The target is an AfsR/SARP family transcriptional regulator from Streptomyces.

Target sequence: MRFGVLGPLAVWTADGEPVPIPGAKVRALLAHLLVEPGRAVSVGRLVDELWGAALPDDPGNTLQGKVSQLRRALERAEPGGRELVVSGAGASGYLLRTGPGAVDAGRF

Starting binder sequence: MKEEVKEAAYKVALRVAKENGLFPKDDEKAEKLFRKLFDKHFDKYYEEIKKIRKLTEEDFEENEGFYELLLDVFKEFKAQ

Backbone model:
């Protein structure tokens, strides 16, 4: 699976088919994980980036729902796609596991 | 009640589809196809979707059944 972040967020299967990611918060979540591919982004940082001052009532639980939606969108696109979104040890956050050259920002 | 929920869900699904660029604005042929595919998949998720209380866009987008419905419809739309 490949990711483009140098323009609007874009996702493609290995075969080059576009992958729709429904939901602005789900797309924003993916974009933030792509800033540092393979490095965990803490729950607190993700909550701050996604909601800022307008926090939901239970931010951690709401974030879990968005992660679940992201995993399902990726799995629907190709088998194993849910495995790309990895929970950090001890609930330290989430990371996106990408292959070599999977993110266009990494080529520069 | 079911029809009210279904029509509210469709309005949100259509807006999400246009936001994602699934088809051009004012493409009547594409919108008719989208509605057909939405209708095809809706009943499968109705038991989860009916749990939505306020019928707001945010409530639909947080509903697990509605998200799965979007994924089914978007995938089949792209395959056409």
């Amino acid at each position: 699976m490949r990711f483009g972040v140098l323009g609007p967020l874009a996702v493609w299967t290995a075969d080059g088919e576009p992958v729709p990611i429904p939901g602005a918060k789900v797309r924003a979540l993916l974009a933030h994980l792509l800033v540092e591919p393979g490095r965990a982004v803490s729950v607190g940082r993700l909550v701050d980036e996604l909601w800022g001052a307008a926090l939901p009532d239970d931010p951690g639980n709401t974030l879990q729902g968005k992660v679940s939606q992201l995993r399902r969108a990726l799995e629907r696109a190709e088998p194993g796609g849910r495995e790309l979104v990895v929970s950090g040890a001890g609930a330290s956050g989430y990371l996106l596991r990408t292959g070599p050259g999977a993110v266009d920002a990494g080529r520069f | 009640m079911k029809e009210e929920v279904k029509e509210a869900a469709y309005k949100v699904a259509l807006r999400v589809a246009k936001e994602n660029g699934l088809f051009p604005k004012d493409d009547e042929k594409a919108e008719k196809l989208f509605r057909k595919l939405f209708d095809k998949h809706f009943d499968k998720y109705y038991e989860e979707i009916k749990k939505i209380r306020k019928l707001t866009e945010e409530d639909f987008e947080e509903n697990e059944g509605f998200y799965e419905l979007l994924l089914d419809v978007f995938k089949e739309f792209k395959a056409q």

All structures and binding outcomes here come from computed models of the complex, and none has been measured.

How does the E64N/L70F mutant fare against the target compared with its parent sequence, the starting binder? It is predicted to fare worse. In the parent's fourth helix, Glu64 forms a salt bridge with target Arg72 and Leu70 rests against target Pro22. The mutant cannot be placed reliably on the target, so either the lost charge or the bulkier ring could be responsible.

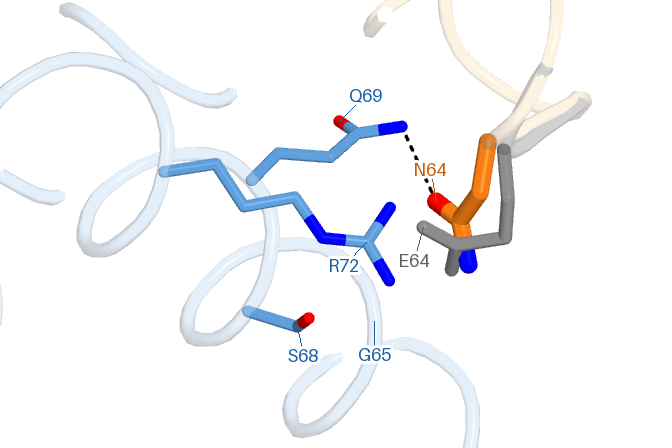
E64N near target Gly65, Ser68, Gln69 and Arg72, with the old side chain in gray, the new one in orange and target residues in blue. The close-ups each come from a single predicted structure, whose polar contacts are dashed; some don't hold up in repeat predictions, and the text doesn't count them.

Is binding increased, decreased or unchanged by L70S with F74I? Predicted binding is decreased. Binder Leu70 and Phe74 both meet Pro22 in a target loop, and Phe74 also covers target Pro20. No dependable binding arrangement emerges for the mutant. Shrinking both side chains, and making one polar, probably strips nonpolar cover from the prolines.

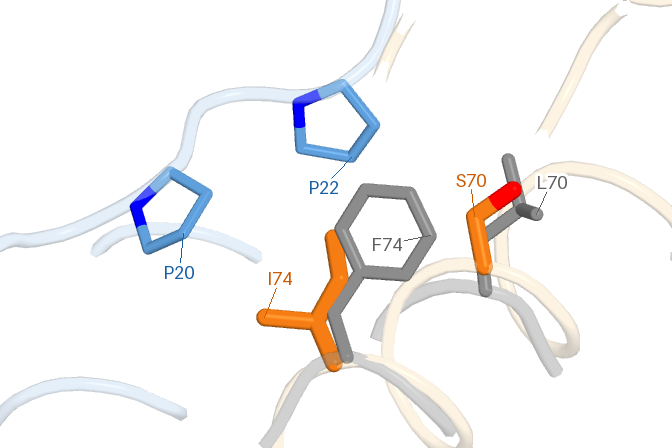
L70S and F74I beside target Pro20 and Pro22.

Does the V16I mutant gain or lose affinity? Neither, according to the prediction, so the parent sequence stays. Valine and isoleucine at this site in the binder's first helix both touch target Pro22, and the extra carbon finds no new partner.

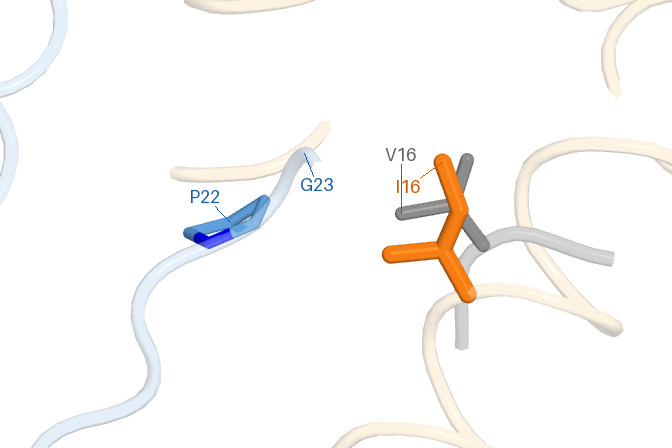
V16I beside target Pro22 and Gly23.

What consequence do D59A and E68M have for binding? Computed binding is about unchanged, and neither is kept. Binder position 59, in the third helix, has no lasting target contact either way. In the fourth helix, Glu68 trades salt bridges with target Arg72 and Arg76 for methionine packing against Arg72, while binder Tyr67 gains contact with target Val26. The new packing may offset the lost charge pairs.

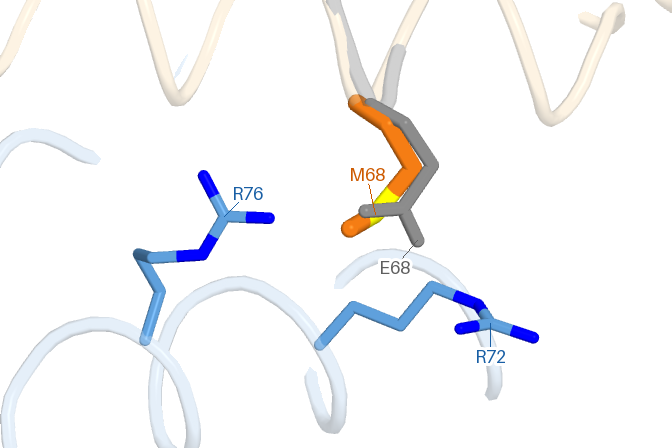
E68M with target Arg72 and Arg76.

How does the K75F mutant compare with the parent sequence? It fares far better in the prediction and becomes the new parent. Lys75, in the binder's fourth helix, lies against target Arg76 and hydrogen-bonds to its backbone. Phenylalanine gives up that bond but touches target Pro20, Arg76 and Ala77, and binder Tyr67 again picks up target Val26. The ring appears to suit a largely nonpolar patch spanning the target's loop and helix.

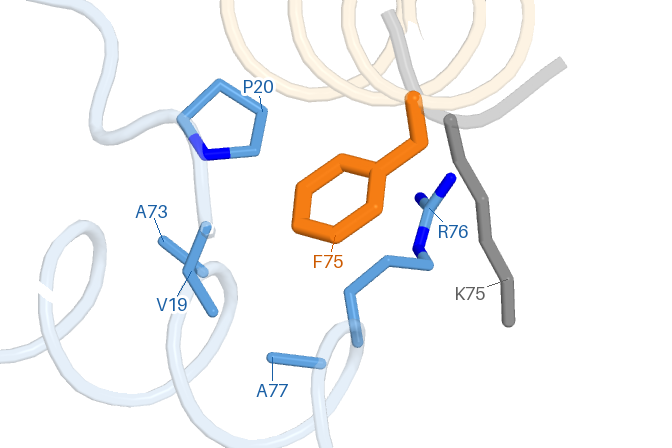
K75F among target Val19, Pro20, Ala73, Arg76 and Ala77.

Would you class binding after D72E as increased, decreased or unchanged? It is essentially unchanged in the model, so the binder retains Asp72. This fourth-helix aspartate forms a salt bridge with target Arg76, which the longer glutamate only grazes. That bridge seems to contribute little.

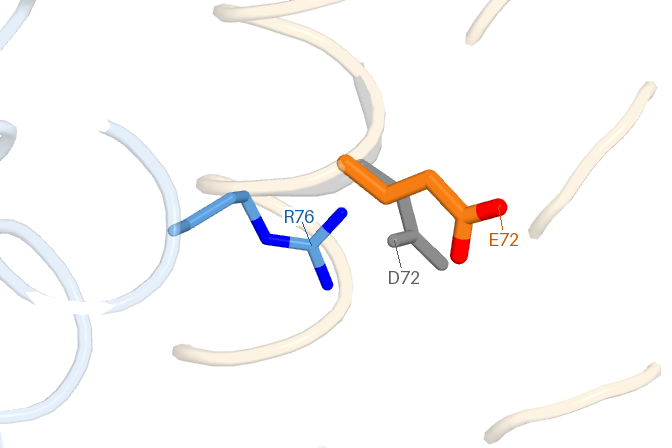
D72E beside target Arg76.

Is affinity gained or lost in the E68Q/L71Q mutant? A great deal of predicted affinity is lost. In the parent, Glu68 pairs with target Arg72 and Arg76, while Leu71, also in the fourth helix, nestles among target Pro22, Arg72 and Ala73. The mutant has no trustworthy placement. Since losing the Glu68 charge is tolerated in D59A/E68M, the polar amide at position 71 is the likelier cause, though it is not tested alone.

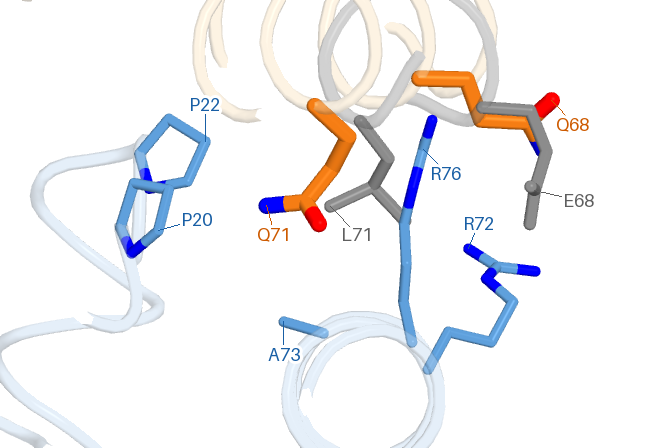
E68Q and L71Q with target Pro20, Pro22, Arg72, Ala73 and Arg76.

What do E62R and F75Y do to binding? Modelled binding stays about the same, and the parent sequence stands. Position 62, in the binder's third helix, only brushes target Thr62 and Gln69 with either charge. Tyr75 keeps the ring's contacts with target Pro20 and Arg76 but not Ala77. Binder Glu68 also loses its bridge to target Arg76, and binder Lys78 its contact with target Pro18. Keeping an aromatic ring at 75 may matter more than these details.

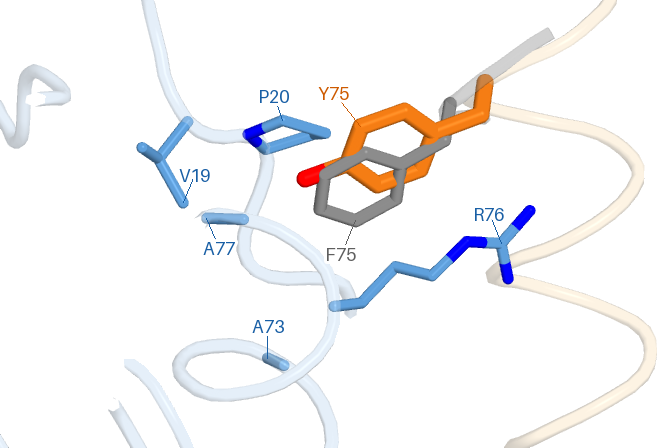
F75Y among target Val19, Pro20, Ala73, Arg76 and Ala77.

How does the V12A/E68M mutant fare against the target? It is predicted to fare better, and both mutations are carried forward. Position 12, in the binder's first helix, makes no steady contact as valine or alanine. Met68 lies along target Arg72, giving up the salt bridges to Arg72 and Arg76. E68M is neutral when paired with D59A on the earlier parent, so the gain could reflect Ala12 or the changed background; the contacts do not settle it.

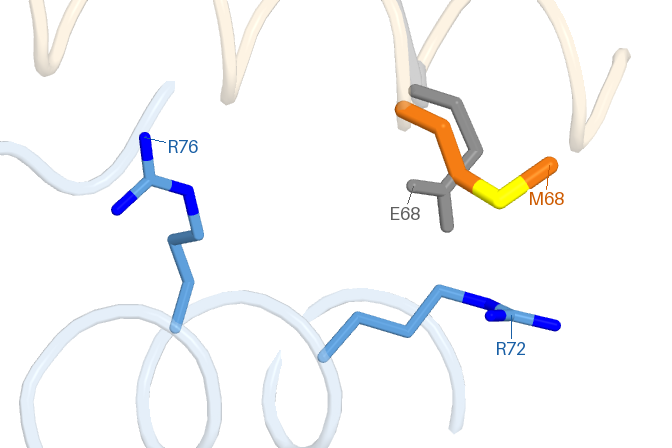
E68M with target Arg72 and Arg76.

Do Y10F and E57P increase binding, decrease it or leave it unchanged? They increase predicted binding, and both join the parent sequence. One removes a hydroxyl from the binder's first helix, and the other replaces a charge with a rigid proline in its third. Neither site holds a target contact before or after, so the contacts leave this gain unexplained.

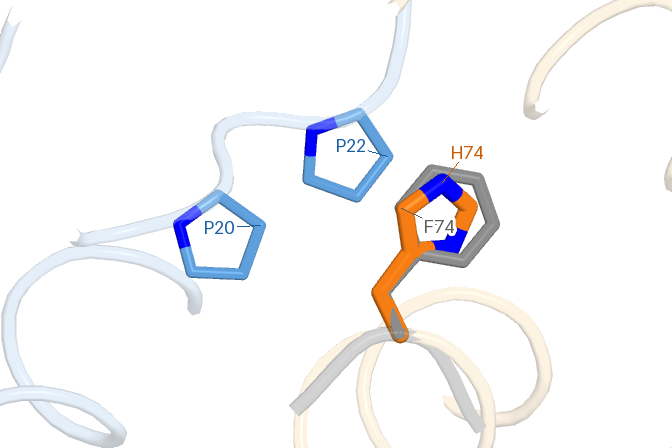
Y10F, with no target residue close enough to be drawn.

Does the E19S/F74H mutant lose or gain affinity relative to the parent sequence? It is expected to lose affinity. In the binder's first helix, Glu19 leans on target Ala24, whereas Ser19 just skims target Arg27. His74 still meets target Pro20 and Pro22, but binder Asn20 loses its hydrogen bond to the backbone of target Ile21, and binder Phe75 loses touch with target Val19. A more polar ring may seat the loop less well, although the serine could also contribute.

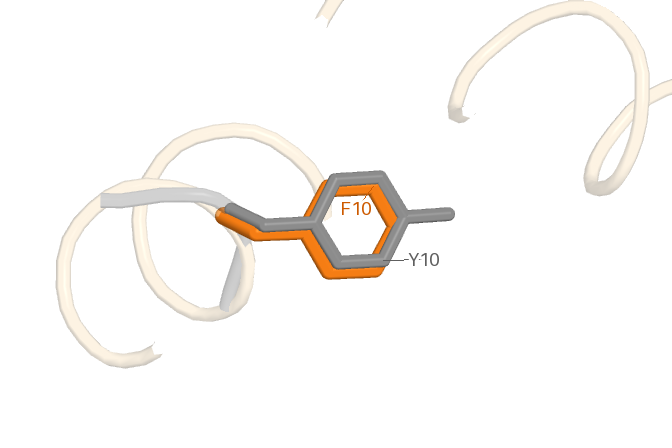
F74H beside target Pro20 and Pro22.

What consequence does E62D have for binding? Predicted binding becomes far weaker. Binder Glu62 has only glancing contact with target Thr62 and Gln69, while the shorter aspartate forms a salt bridge with target Lys66. Meanwhile, binder Asn20 loses its hydrogen bond to the backbone of target Gly23. The new charge pair may come at the expense of the fit against the loop.

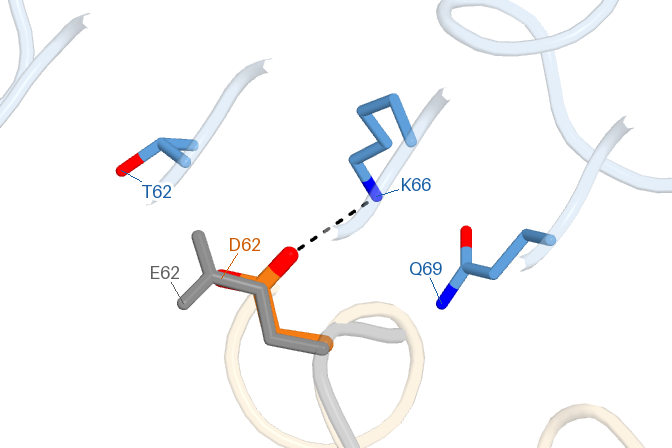
E62D with target Thr62, Lys66 and Gln69.

How does the F74W mutant fare next to the parent sequence? It fares far worse in the model. Binder Phe74 spans target Pro20 and Pro22, but tryptophan retains only Pro20. Binder Asn20 also loses its contact with target Pro22 and its hydrogen bonds to the backbone of Ile21 and Gly23. The larger ring plausibly pushes the loop away from the binder's first helix.

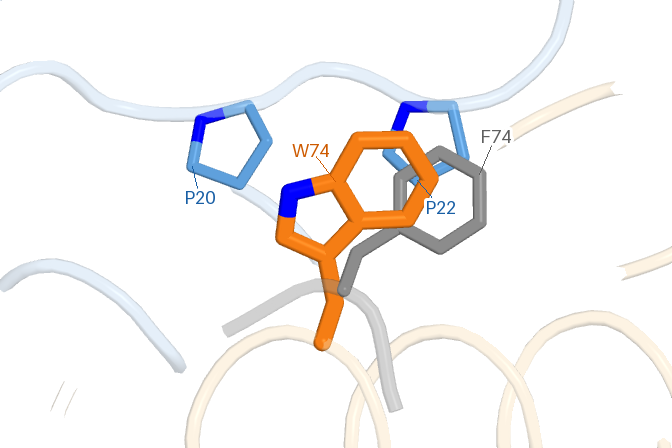
F74W beside target Pro20 and Pro22.

Is binding raised, lowered or unchanged by E62V with L70N? Computed binding is greatly lowered, and the binder sits differently on the target. Position 62 swaps faint contact with target Thr62 and Gln69 for faint contact with Arg27. Leu70 touches target Pro22, whereas Asn70 has no stable partner. Losing that nonpolar contact is a plausible cause, but position 62 can be sensitive too.

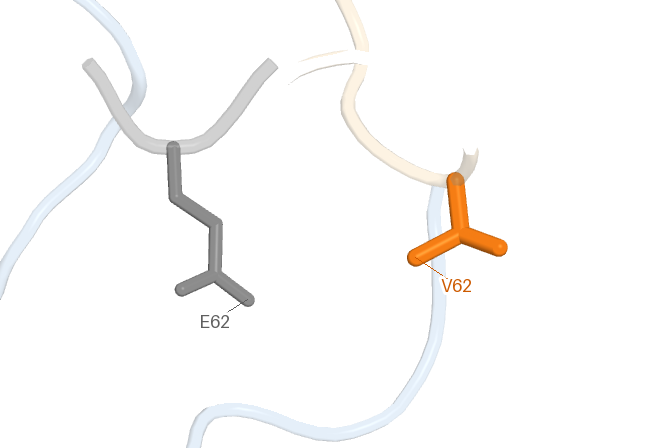
E62V, with the old binder laid onto the new pose and no target residue close enough to be drawn.

Does the F74I/K78Y mutant gain or lose affinity? It suffers a large predicted loss. Ile74 still reaches target Pro20 and Pro22, and Tyr78, further along the fourth helix, meets Pro20 as lysine does. Elsewhere, binder Glu62 gains a salt bridge with target Lys66, while binder Asn20 loses its bonds to the backbone of target Ile21 and Gly23. This resembles E62D and suggests a shifted fit, which either mutation could cause.

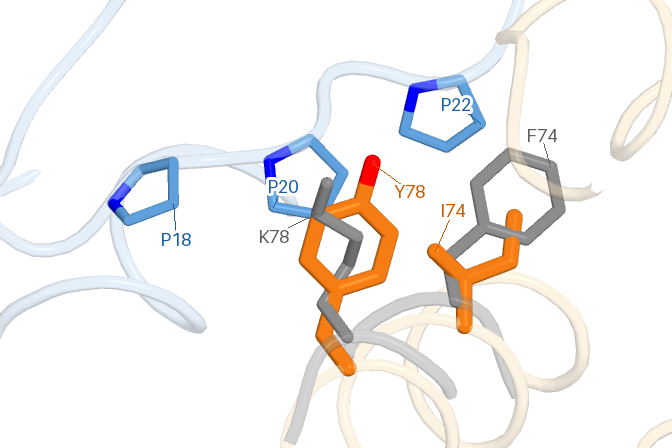
F74I and K78Y with target Pro18, Pro20 and Pro22.

What happens to binding with L71A and F75K? It is predicted to become far weaker. In the parent, Leu71 contacts target Pro22, Arg72 and Ala73, and Phe75 covers target Val19, Pro20, Arg76 and Ala77. The mutant yields no convincing complex. Trimming the leucine while undoing the favorable K75F probably removes much of the interface's nonpolar center.

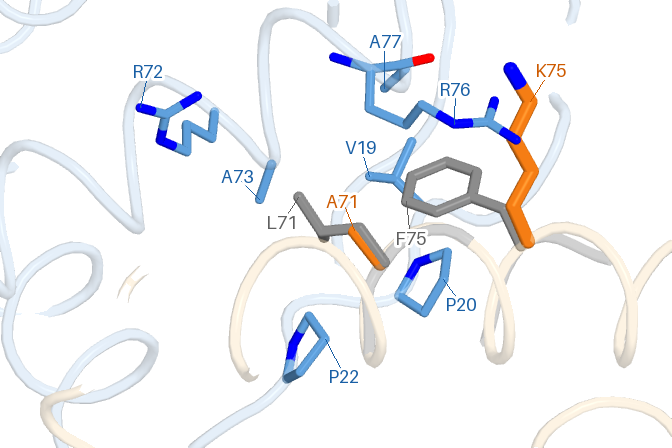
L71A and F75K laid onto the earlier design's pose, near target Val19, Pro20, Pro22, Arg72, Ala73, Arg76 and Ala77.

How does the E64T/F75Q mutant compare with the parent sequence? Its predicted binding is far worse. Thr64 touches target Arg72 but cannot reproduce glutamate's salt bridge. Gln75 keeps contact with target Arg76 while losing Val19, Pro20 and Ala77. This fits a preference for a ring at binder position 75, though the lost bridge may share the blame.

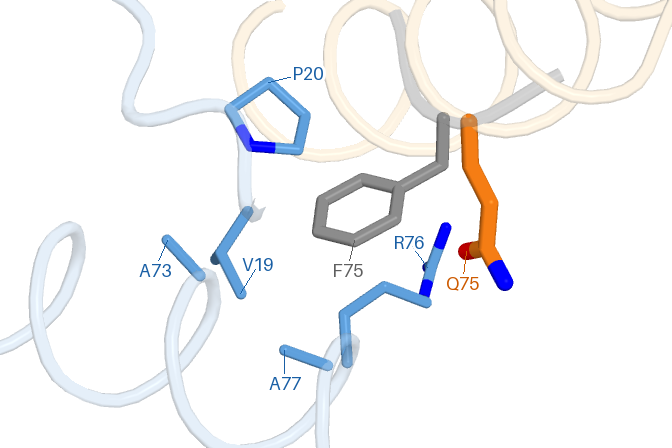
F75Q among target Val19, Pro20, Ala73, Arg76 and Ala77.

Is binding increased, decreased or unchanged by L71W? Modelled binding is sharply decreased. Binder Leu71 fits between Pro22 on the target's loop and Arg72 and Ala73 on its helix. With tryptophan, no reliable bound position is found, suggesting that this space cannot take so large a side chain.

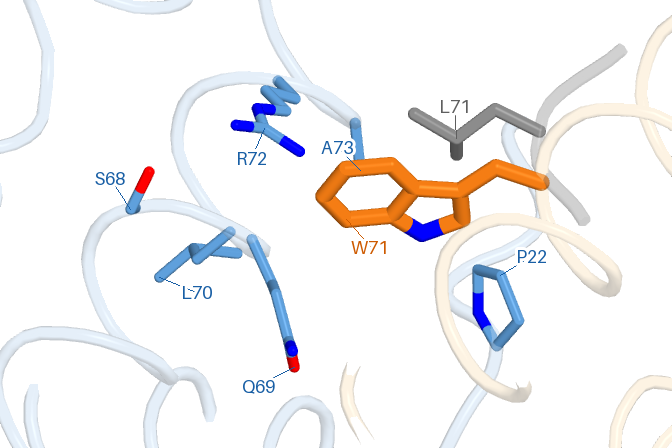
L71W with target Pro22, Gln69, Arg72 and Ala73.

The best design overall carries Y10F, V12A, E57P, E68M and K75F. It is predicted to bind far better than the starting binder, and its interface is modelled with confidence.

Final binder sequence: MKEEVKEAAFKAALRVAKENGLFPKDDEKAEKLFRKLFDKHFDKYYEEIKKIRKLTPEDFEENEGFYMLLLDVFFEFKAQ

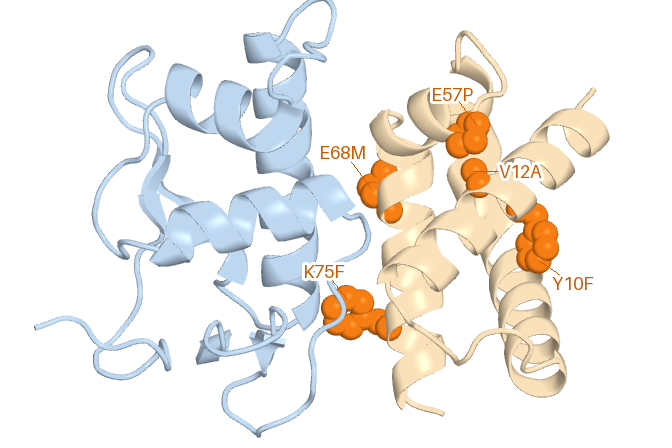
The whole final complex, with the target in pale blue, the binder in pale orange and the side chains that differ from the start as orange spheres.

The predictions favor a binder that lays a nonpolar helix face against the target's Pro20 and Pro22 loop and the neighboring helix from Arg72 to Ala77. On the binder, that means leucines at 70 and 71, phenylalanine at 74 and an aromatic ring at 75, where phenylalanine gives the only gain traced to a single mutation. Valine or isoleucine at 16 adds further contact with target Pro22.

Around this center, the favored design uses Asn20 to hydrogen-bond with target Arg27 and the backbone of Ile21 and Gly23, and several poorer mutants lose one or both backbone bonds. Binder Tyr67 bonds to the backbone of target Pro22, the backbone of binder Glu61 bonds to target Gln69, and binder Glu64 pairs with target Arg72, though none of these residues is tested alone. Methionine serves at binder position 68, and the individual salt bridges to target Arg76 appear dispensable.

The predictions argue against tryptophan at binder positions 71 and 74 and aspartate at 62. With less certainty, because most such mutations come in pairs, they also disfavor small or strongly polar side chains at 70, 71, 74 and 75. Overall, they favor a close fit around the target's proline loop over an added salt bridge.